# Reading a nanobody interface through its substitutions

The starting design is a nanobody that sits against a helix of phosphoribosylglycinamide formyltransferase from Bacillota, covering the neighbouring loop and strand as well.

Target sequence: MAKKRIVVFASGRGSNAEALYKATKDGAINGEFVGAVCDKPDAPFVLTAKSWNIPVIVADRGSFATQADFEAYITERIAPLRADLICLAGFMRILSGRFIKPYENRIINIHPALLPSFKGLHGQKQAFDAGVKIAGCTVHFVVPDMDAGPIIVQDTVPVLEEDTADTLAARILTKEHPAYIKAVSLFCDDKLEVAGNKVRIKA

Starting nanobody: QLQLVESGGGLVQAGGSLRLSCTASGSAYVMGWFRQGPGKEREFVASISWKTGRTYYVDSVKGRFTISRDNAKNTLYLQMNSLKSEDTAVYYCAADPSPYSGGIDHWGKGTRVTVSS

All structures and rankings here are computed, and none has been checked by experiment. Numbering runs sequentially along each chain and follows no antibody scheme.

Binder framework residues F34, F44, Y56 and W107 cover the target helix at P44, L47, T48 and S51. In the preceding loop, target D42 meets binder Y29 and V30 and forms a salt bridge with binder R54. The binder's CDR3 holds target K50 through a salt bridge from D96 and through backbone hydrogen bonds, while its P99 and Y100 rest on target V58.

Each design is built from and compared with the reference, meaning the best design so far.

## S47D

How does aspartate fare at binder framework position 47?

The design ranks far lower than the start. The serine only grazes target P44 and L47, and with aspartate the model finds no reliable placement for the binder. A charge beside these nonpolar side chains would probably lose water without gaining a partner.

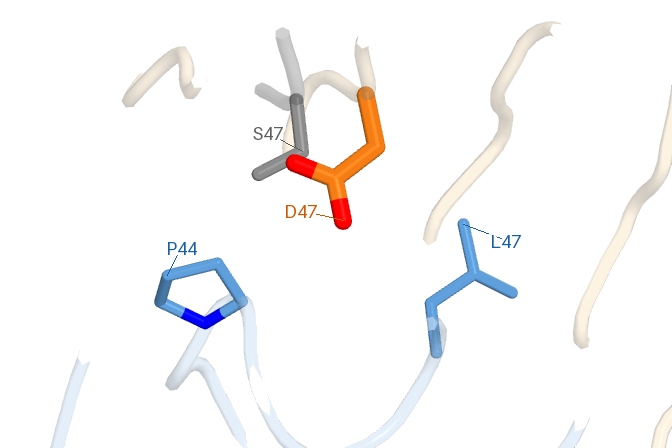
S47D is shown near target P44 and L47, with the old side chain gray, the new one orange and target residues blue. These views use one predicted model apiece and draw its polar contacts as dashes; a bond that most other predictions lack is treated as absent in the text.

## Y56K

What happens when binder Y56 becomes lysine?

The result is far inferior by the score. Tyrosine lies against target P44, whereas the lysine design has no dependable pose. Proline offers a nonpolar ring, which likely suits a hydrophobic partner better than a flexible, charged one.

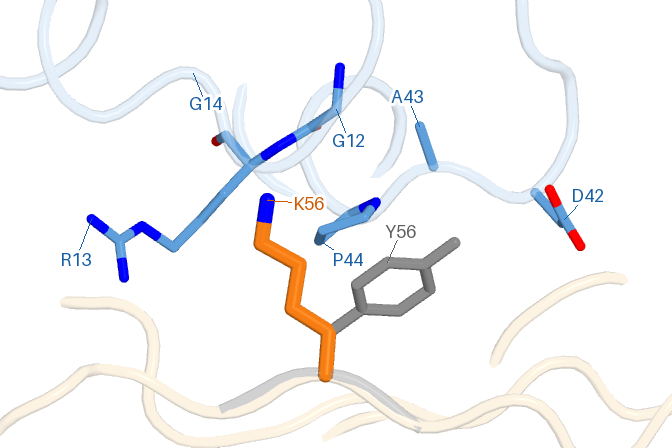
Y56K is laid onto the earlier pose, near target R13, D42 and P44.

## V30K

What does lysine do at binder position 30, in CDR1?

This design ranks far lower. Valine sits against target D42, so lysine might seem to offer a salt bridge, yet no convincing complex emerges. The longer side chain may not fit where the compact valine does.

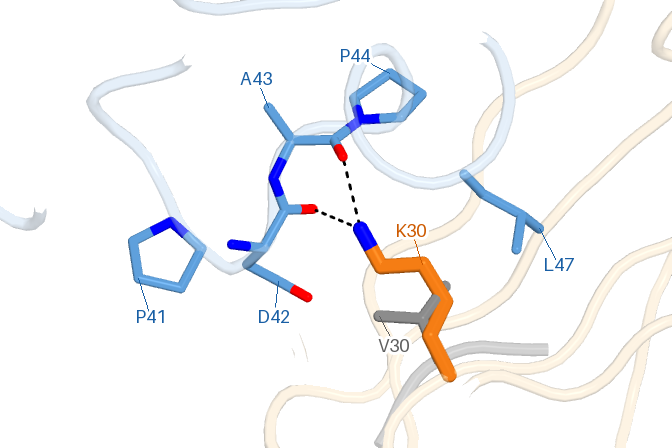
V30K appears beside target P41, D42 and L47.

## Y56N + Y100I

How does the binder fare with these tyrosines replaced by asparagine and isoleucine?

It is far inferior by the score. In the reference, binder Y56 covers target P44 and binder Y100 covers target V58. With both replaced, the pose becomes uncertain. Losing broad packing surfaces is a plausible cause, though neither substitution can be blamed alone.

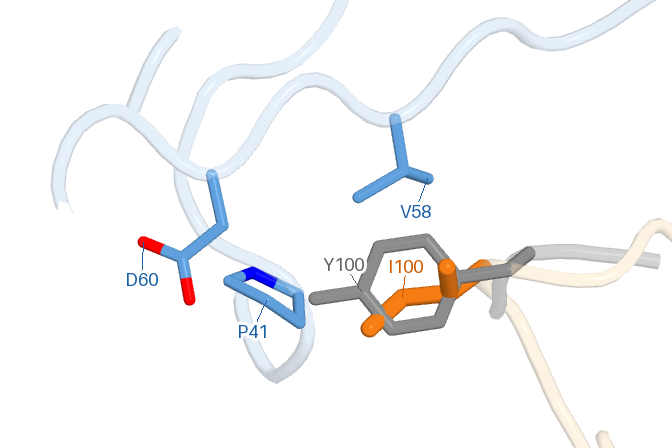
Y100I is shown with target P41, V58 and D60.

## P99V

What follows from exchanging the binder's P99 for valine?

The design ranks far lower. This CDR3 proline nestles against target P41 and V58 while its backbone hydrogen-bonds to target K50, and the valine design cannot be placed reliably. Since valine is also nonpolar, the ring's shape or its restraint on the backbone probably matters.

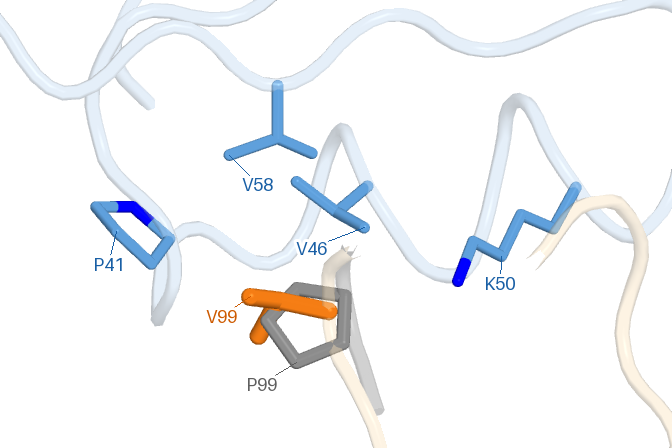
P99V is drawn among target P41, V46, K50 and V58.

## R54H + G102S

Where does a design with histidine in CDR2 and serine in CDR3 rank?

It ranks about level with the start, which remains the reference. Binder H54 only brushes target D42, giving up the salt bridge. Binder position 102 loses its backbone hydrogen bond to target K50, while neighbouring S101 gains a hydrogen bond to that lysine. Either the lost contacts are dispensable or the gain offsets them.

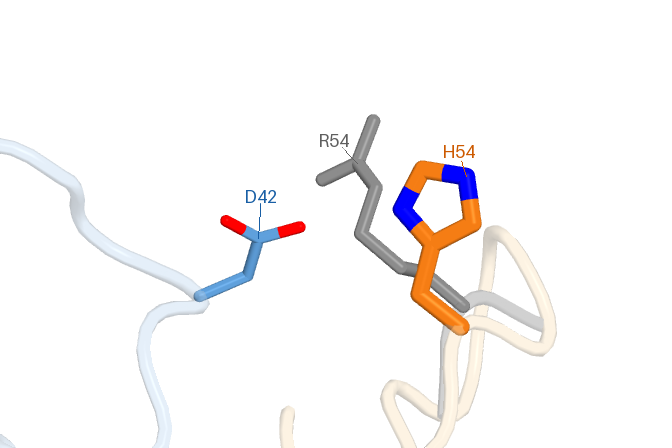
R54H is shown next to target D42.

## Y56F

What is the effect of removing the hydroxyl from binder Y56?

The design is superior by the score and becomes the reference. Phenylalanine rests on target P44 just as tyrosine does, so the contacts do not explain the gain. One possibility is that a ring without a hydroxyl is easier to bury in this setting.

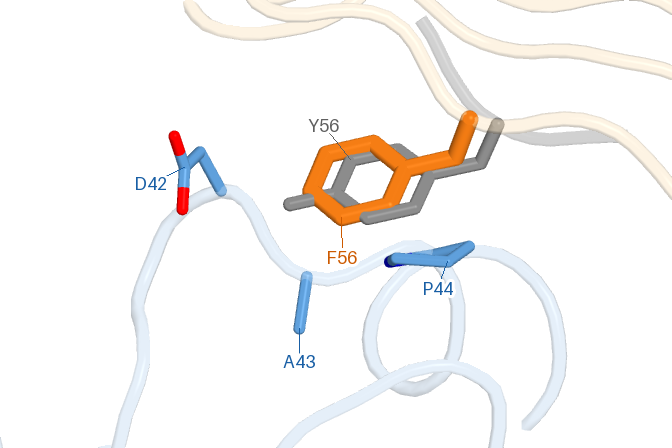
Y56F appears with target D42, A43 and P44.

## S49H + D96R

With F56 in place, how do histidine at binder position 49 and arginine at 96 fare?

Together they rank far lower. In the reference, binder S49 lightly touches target D42 and binder D96 forms a salt bridge with target K50. The new design has no trustworthy pose. Arginine would put a positive charge beside that lysine, a likely penalty, although the bulkier histidine may contribute.

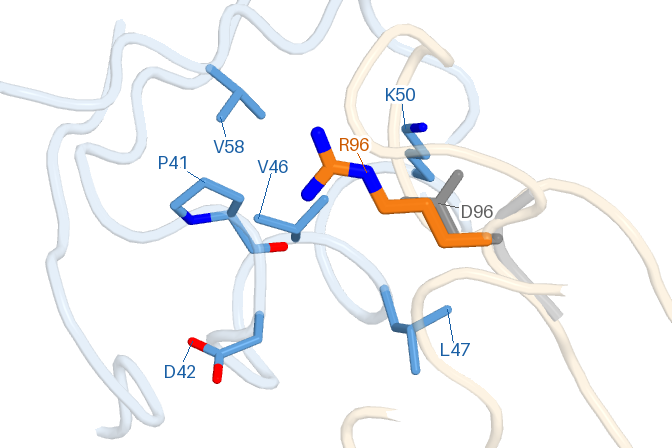
D96R is laid onto the earlier pose, near target V46, L47 and K50.

## P99K + Y100I

What happens when these adjacent CDR3 residues become lysine and isoleucine?

The design is far inferior by the score. The pair leaves target P41 and V58: binder K99 forms a salt bridge with target D60, and binder I100 lies on target Y73.

Elsewhere, binder S49 gains a hydrogen bond to target D42 and binder D96 meets target V46. However, binder R54 loses its salt bridge to target D42, and binder S98 its backbone hydrogen bond to target K50. The new contacts apparently cannot repay the disruption of the old arrangement.

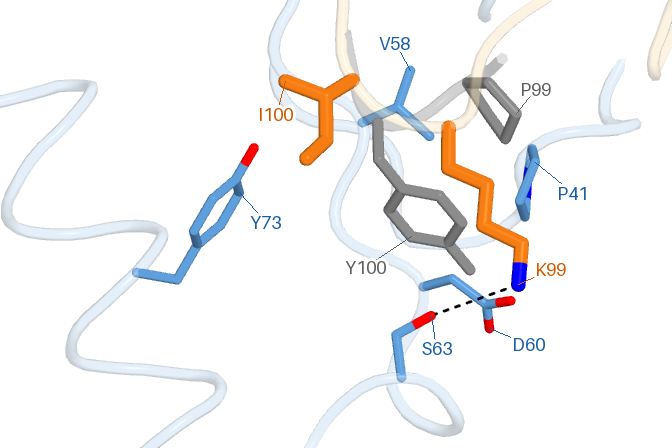
P99K + Y100I is shown near target V58, D60 and Y73, with the old binder laid onto the new pose.

## T52K

How does lysine compare with threonine at binder position 52, in CDR2?

The two rank about equally, and the reference stays. Threonine just reaches target D42, and lysine makes no lasting contact. It probably faces solvent, where its charge matters little.

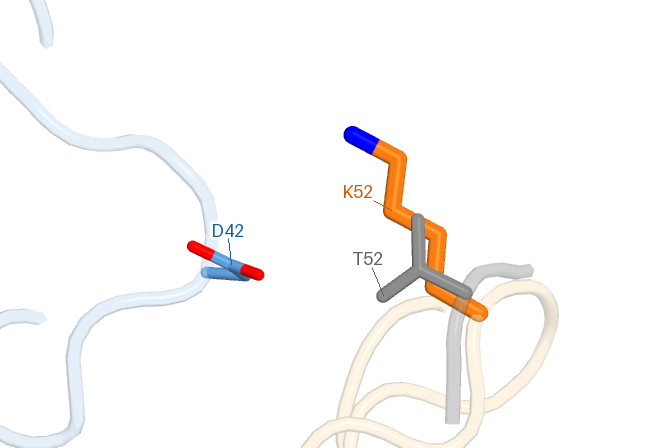
T52K is drawn with target D42.

## S49N

What does asparagine do at binder position 49, in CDR2?

The design ranks higher, so N49 joins F56 in the reference. Where serine only skims target D42, asparagine lies against it and makes a hydrogen bond. Its slightly longer side chain seems to bring an amide donor within reach of the aspartate.

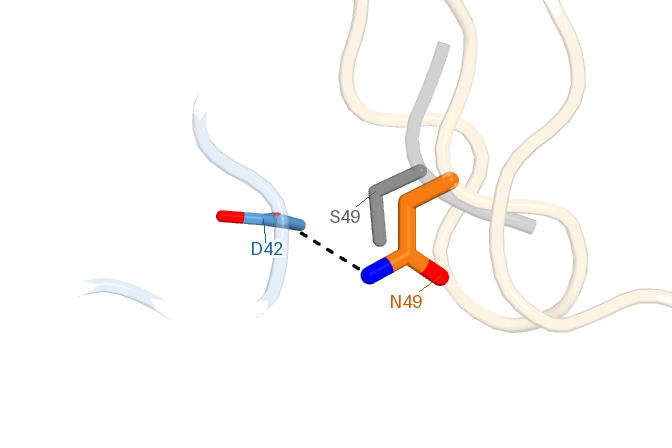
S49N is shown beside target D42.

## G32R

What follows when binder G32, in the framework, becomes arginine?

The result is far inferior by the score. Glycine makes only glancing contact with target L47, and with arginine no reliable complex is predicted. The absence of a side chain probably leaves room that the target helix needs.

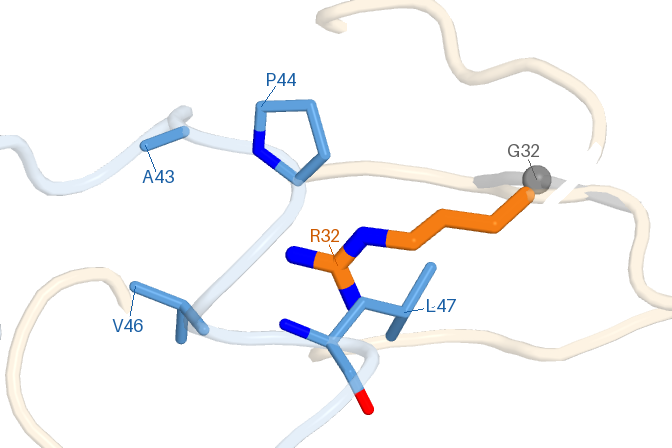
G32R is laid onto the earlier pose, near target P44, V46 and L47.

## I104Q + D105S

How do glutamine and serine fare near the end of the binder's CDR3?

The pair is superior by the score, and both enter the reference. Beforehand, binder I104 and D105 only brush target K50, with D105 also grazing target S51. Now binder Q104 rests on target N53. Binder S105 fits against target L47 and K50, hydrogen-bonds to the backbone of target L47 and S51, and pairs backbone to backbone with target K50.

A small, neutral hydroxyl can plausibly approach carbonyls at the helix end that would repel aspartate. The contacts point toward S105, but neither substitution is tested alone.

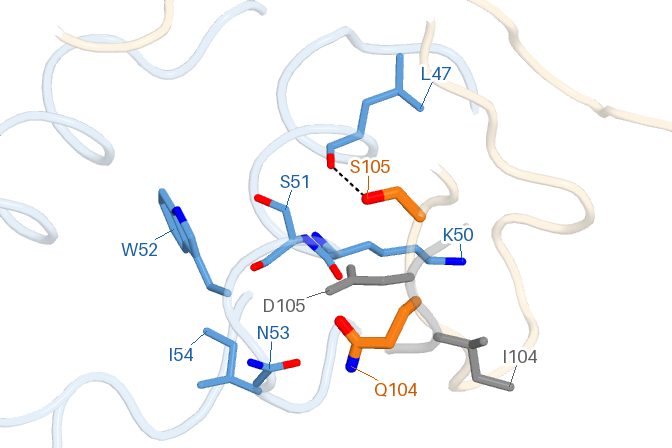
I104Q + D105S appears with target L47, K50, S51 and N53.

## R54K + F56V

Where does the binder rank with lysine at 54 and valine at 56?

It ranks about the same, and neither substitution is kept. Lysine preserves the salt bridge to target D42. Valine still covers target P44 but lacks phenylalanine's contact with D42, and binder Q104 slips off target N53. A smaller nonpolar residue therefore seems adequate at 56, at least in this combination.

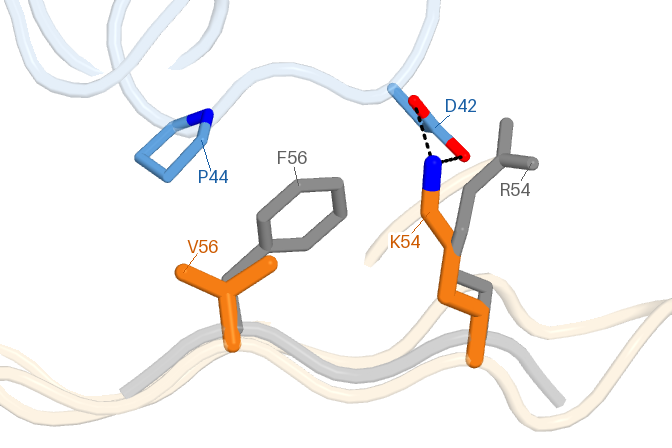
R54K + F56V is shown with target D42 and P44.

## F56Y

What happens when tyrosine returns to binder position 56?

The design is comparable by the score, so F56 stays. Tyrosine lies against target D42, A43 and P44 and adds a hydrogen bond to D42, while binder Q104 loses target N53. Phenylalanine's earlier advantage appears to depend on the surrounding residues.

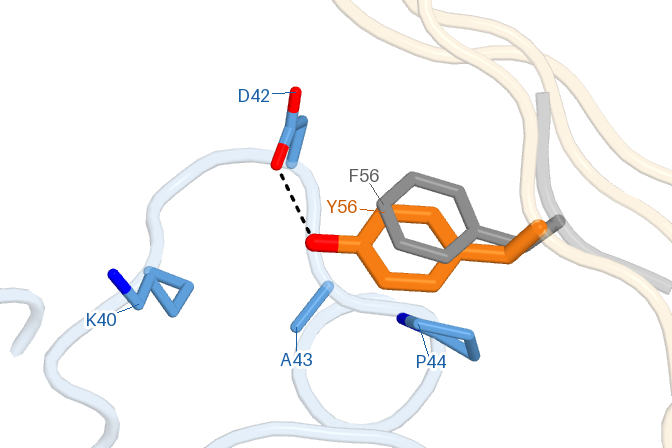
F56Y is drawn near target K40, D42, A43 and P44.

## Q104T

How does threonine compare with glutamine at binder position 104?

The ranking hardly moves, and Q104 remains. The shorter threonine only grazes target K50 and N53, whereas glutamine rests on N53. That contact seems to matter little, which supports the inference that S105 drives the earlier gain.

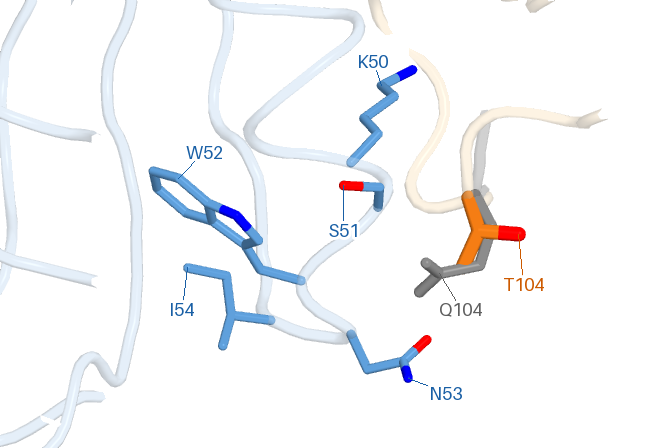
Q104T appears beside target K50, S51 and N53.

## Y29V + Y100F

What is the effect of trimming these binder tyrosines to valine and phenylalanine?

The design ranks lower and is set aside. Binder Y29 covers target P41 and D42, but valine holds no stable contact. Binder Y100 covers target P41 and V58, but phenylalanine merely brushes V58.

Binder P99 also loses target V58, binder Q104 loses target N53, and binder S105 loses its backbone pairing with target K50. The tyrosines may help seat CDR3, though their separate roles are unresolved.

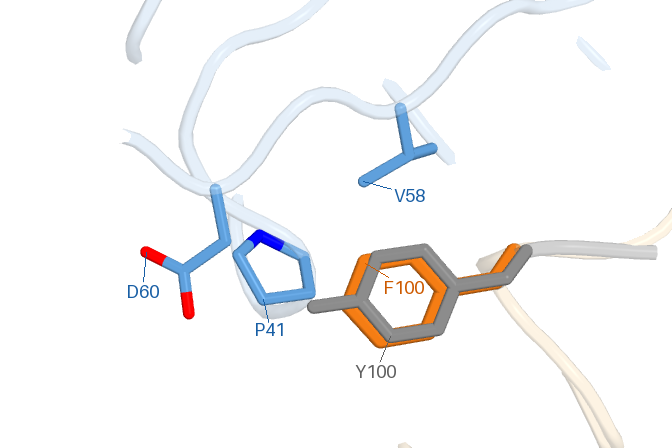
Y100F is shown near target P41, V58 and D60.

## G32R in a different background

How does arginine at binder position 32 fare alongside Q104 and S105?

It again ranks far lower. Glycine sits just within reach of target L47, and arginine leaves the binder without a dependable pose. The repeat suggests a lack of space that the CDR3 changes do not relieve.

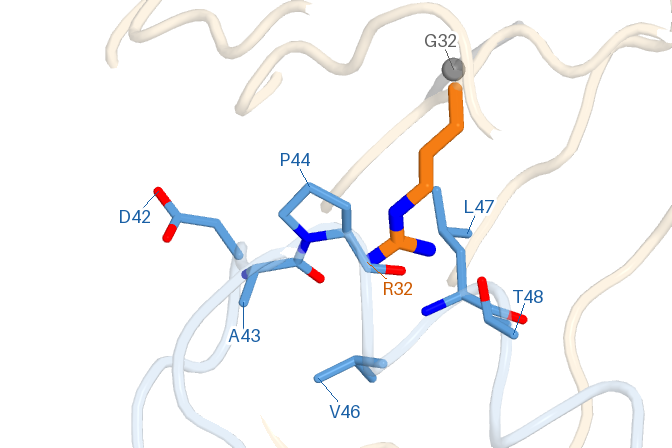
G32R is laid onto the earlier pose, near target P44, L47 and T48.

## S49N + Y56F + I104Q + D105S

The best design carries these four substitutions. It ranks far higher than the start, and its interface is predicted with confidence.

Final nanobody: QLQLVESGGGLVQAGGSLRLSCTASGSAYVMGWFRQGPGKEREFVASINWKTGRTFYVDSVKGRFTISRDNAKNTLYLQMNSLKSEDTAVYYCAADPSPYSGGQSHWGKGTRVTVSS

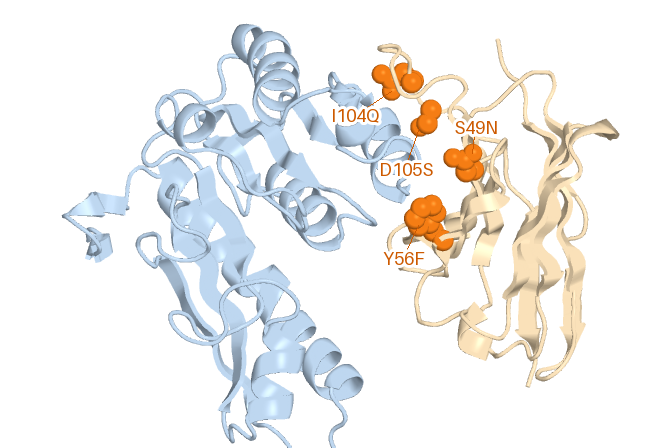
The whole final complex shows the target in pale blue and the binder in pale orange, with side chains that differ from the start as orange spheres.

## What this target wants from a binder

Around target D42, the predictions favor a hydrogen-bonding asparagine at binder position 49. Arginine or lysine at binder 54 supplies a salt bridge, although that bridge does not appear essential. Over target P44, they favor a nonpolar or aromatic residue at binder 56.

At target K50 and the helix end, the favored binder has an acidic D96, hydrogen bonds from the CDR3 backbone and a small, polar S105. Over target P41 and V58, it keeps the rings of Y29, P99 and Y100. Its framework residues F34, F44 and W107 also cover the helix, but are never varied. Binder positions 52 and 104 tolerate some change.

The predictions disfavor charged replacements at binder positions 30, 47 and 56, a bulky arginine at 32, and loss of the proline at 99. Reversing the charge at 96 is probably also worth avoiding, though it is tested only in a pair.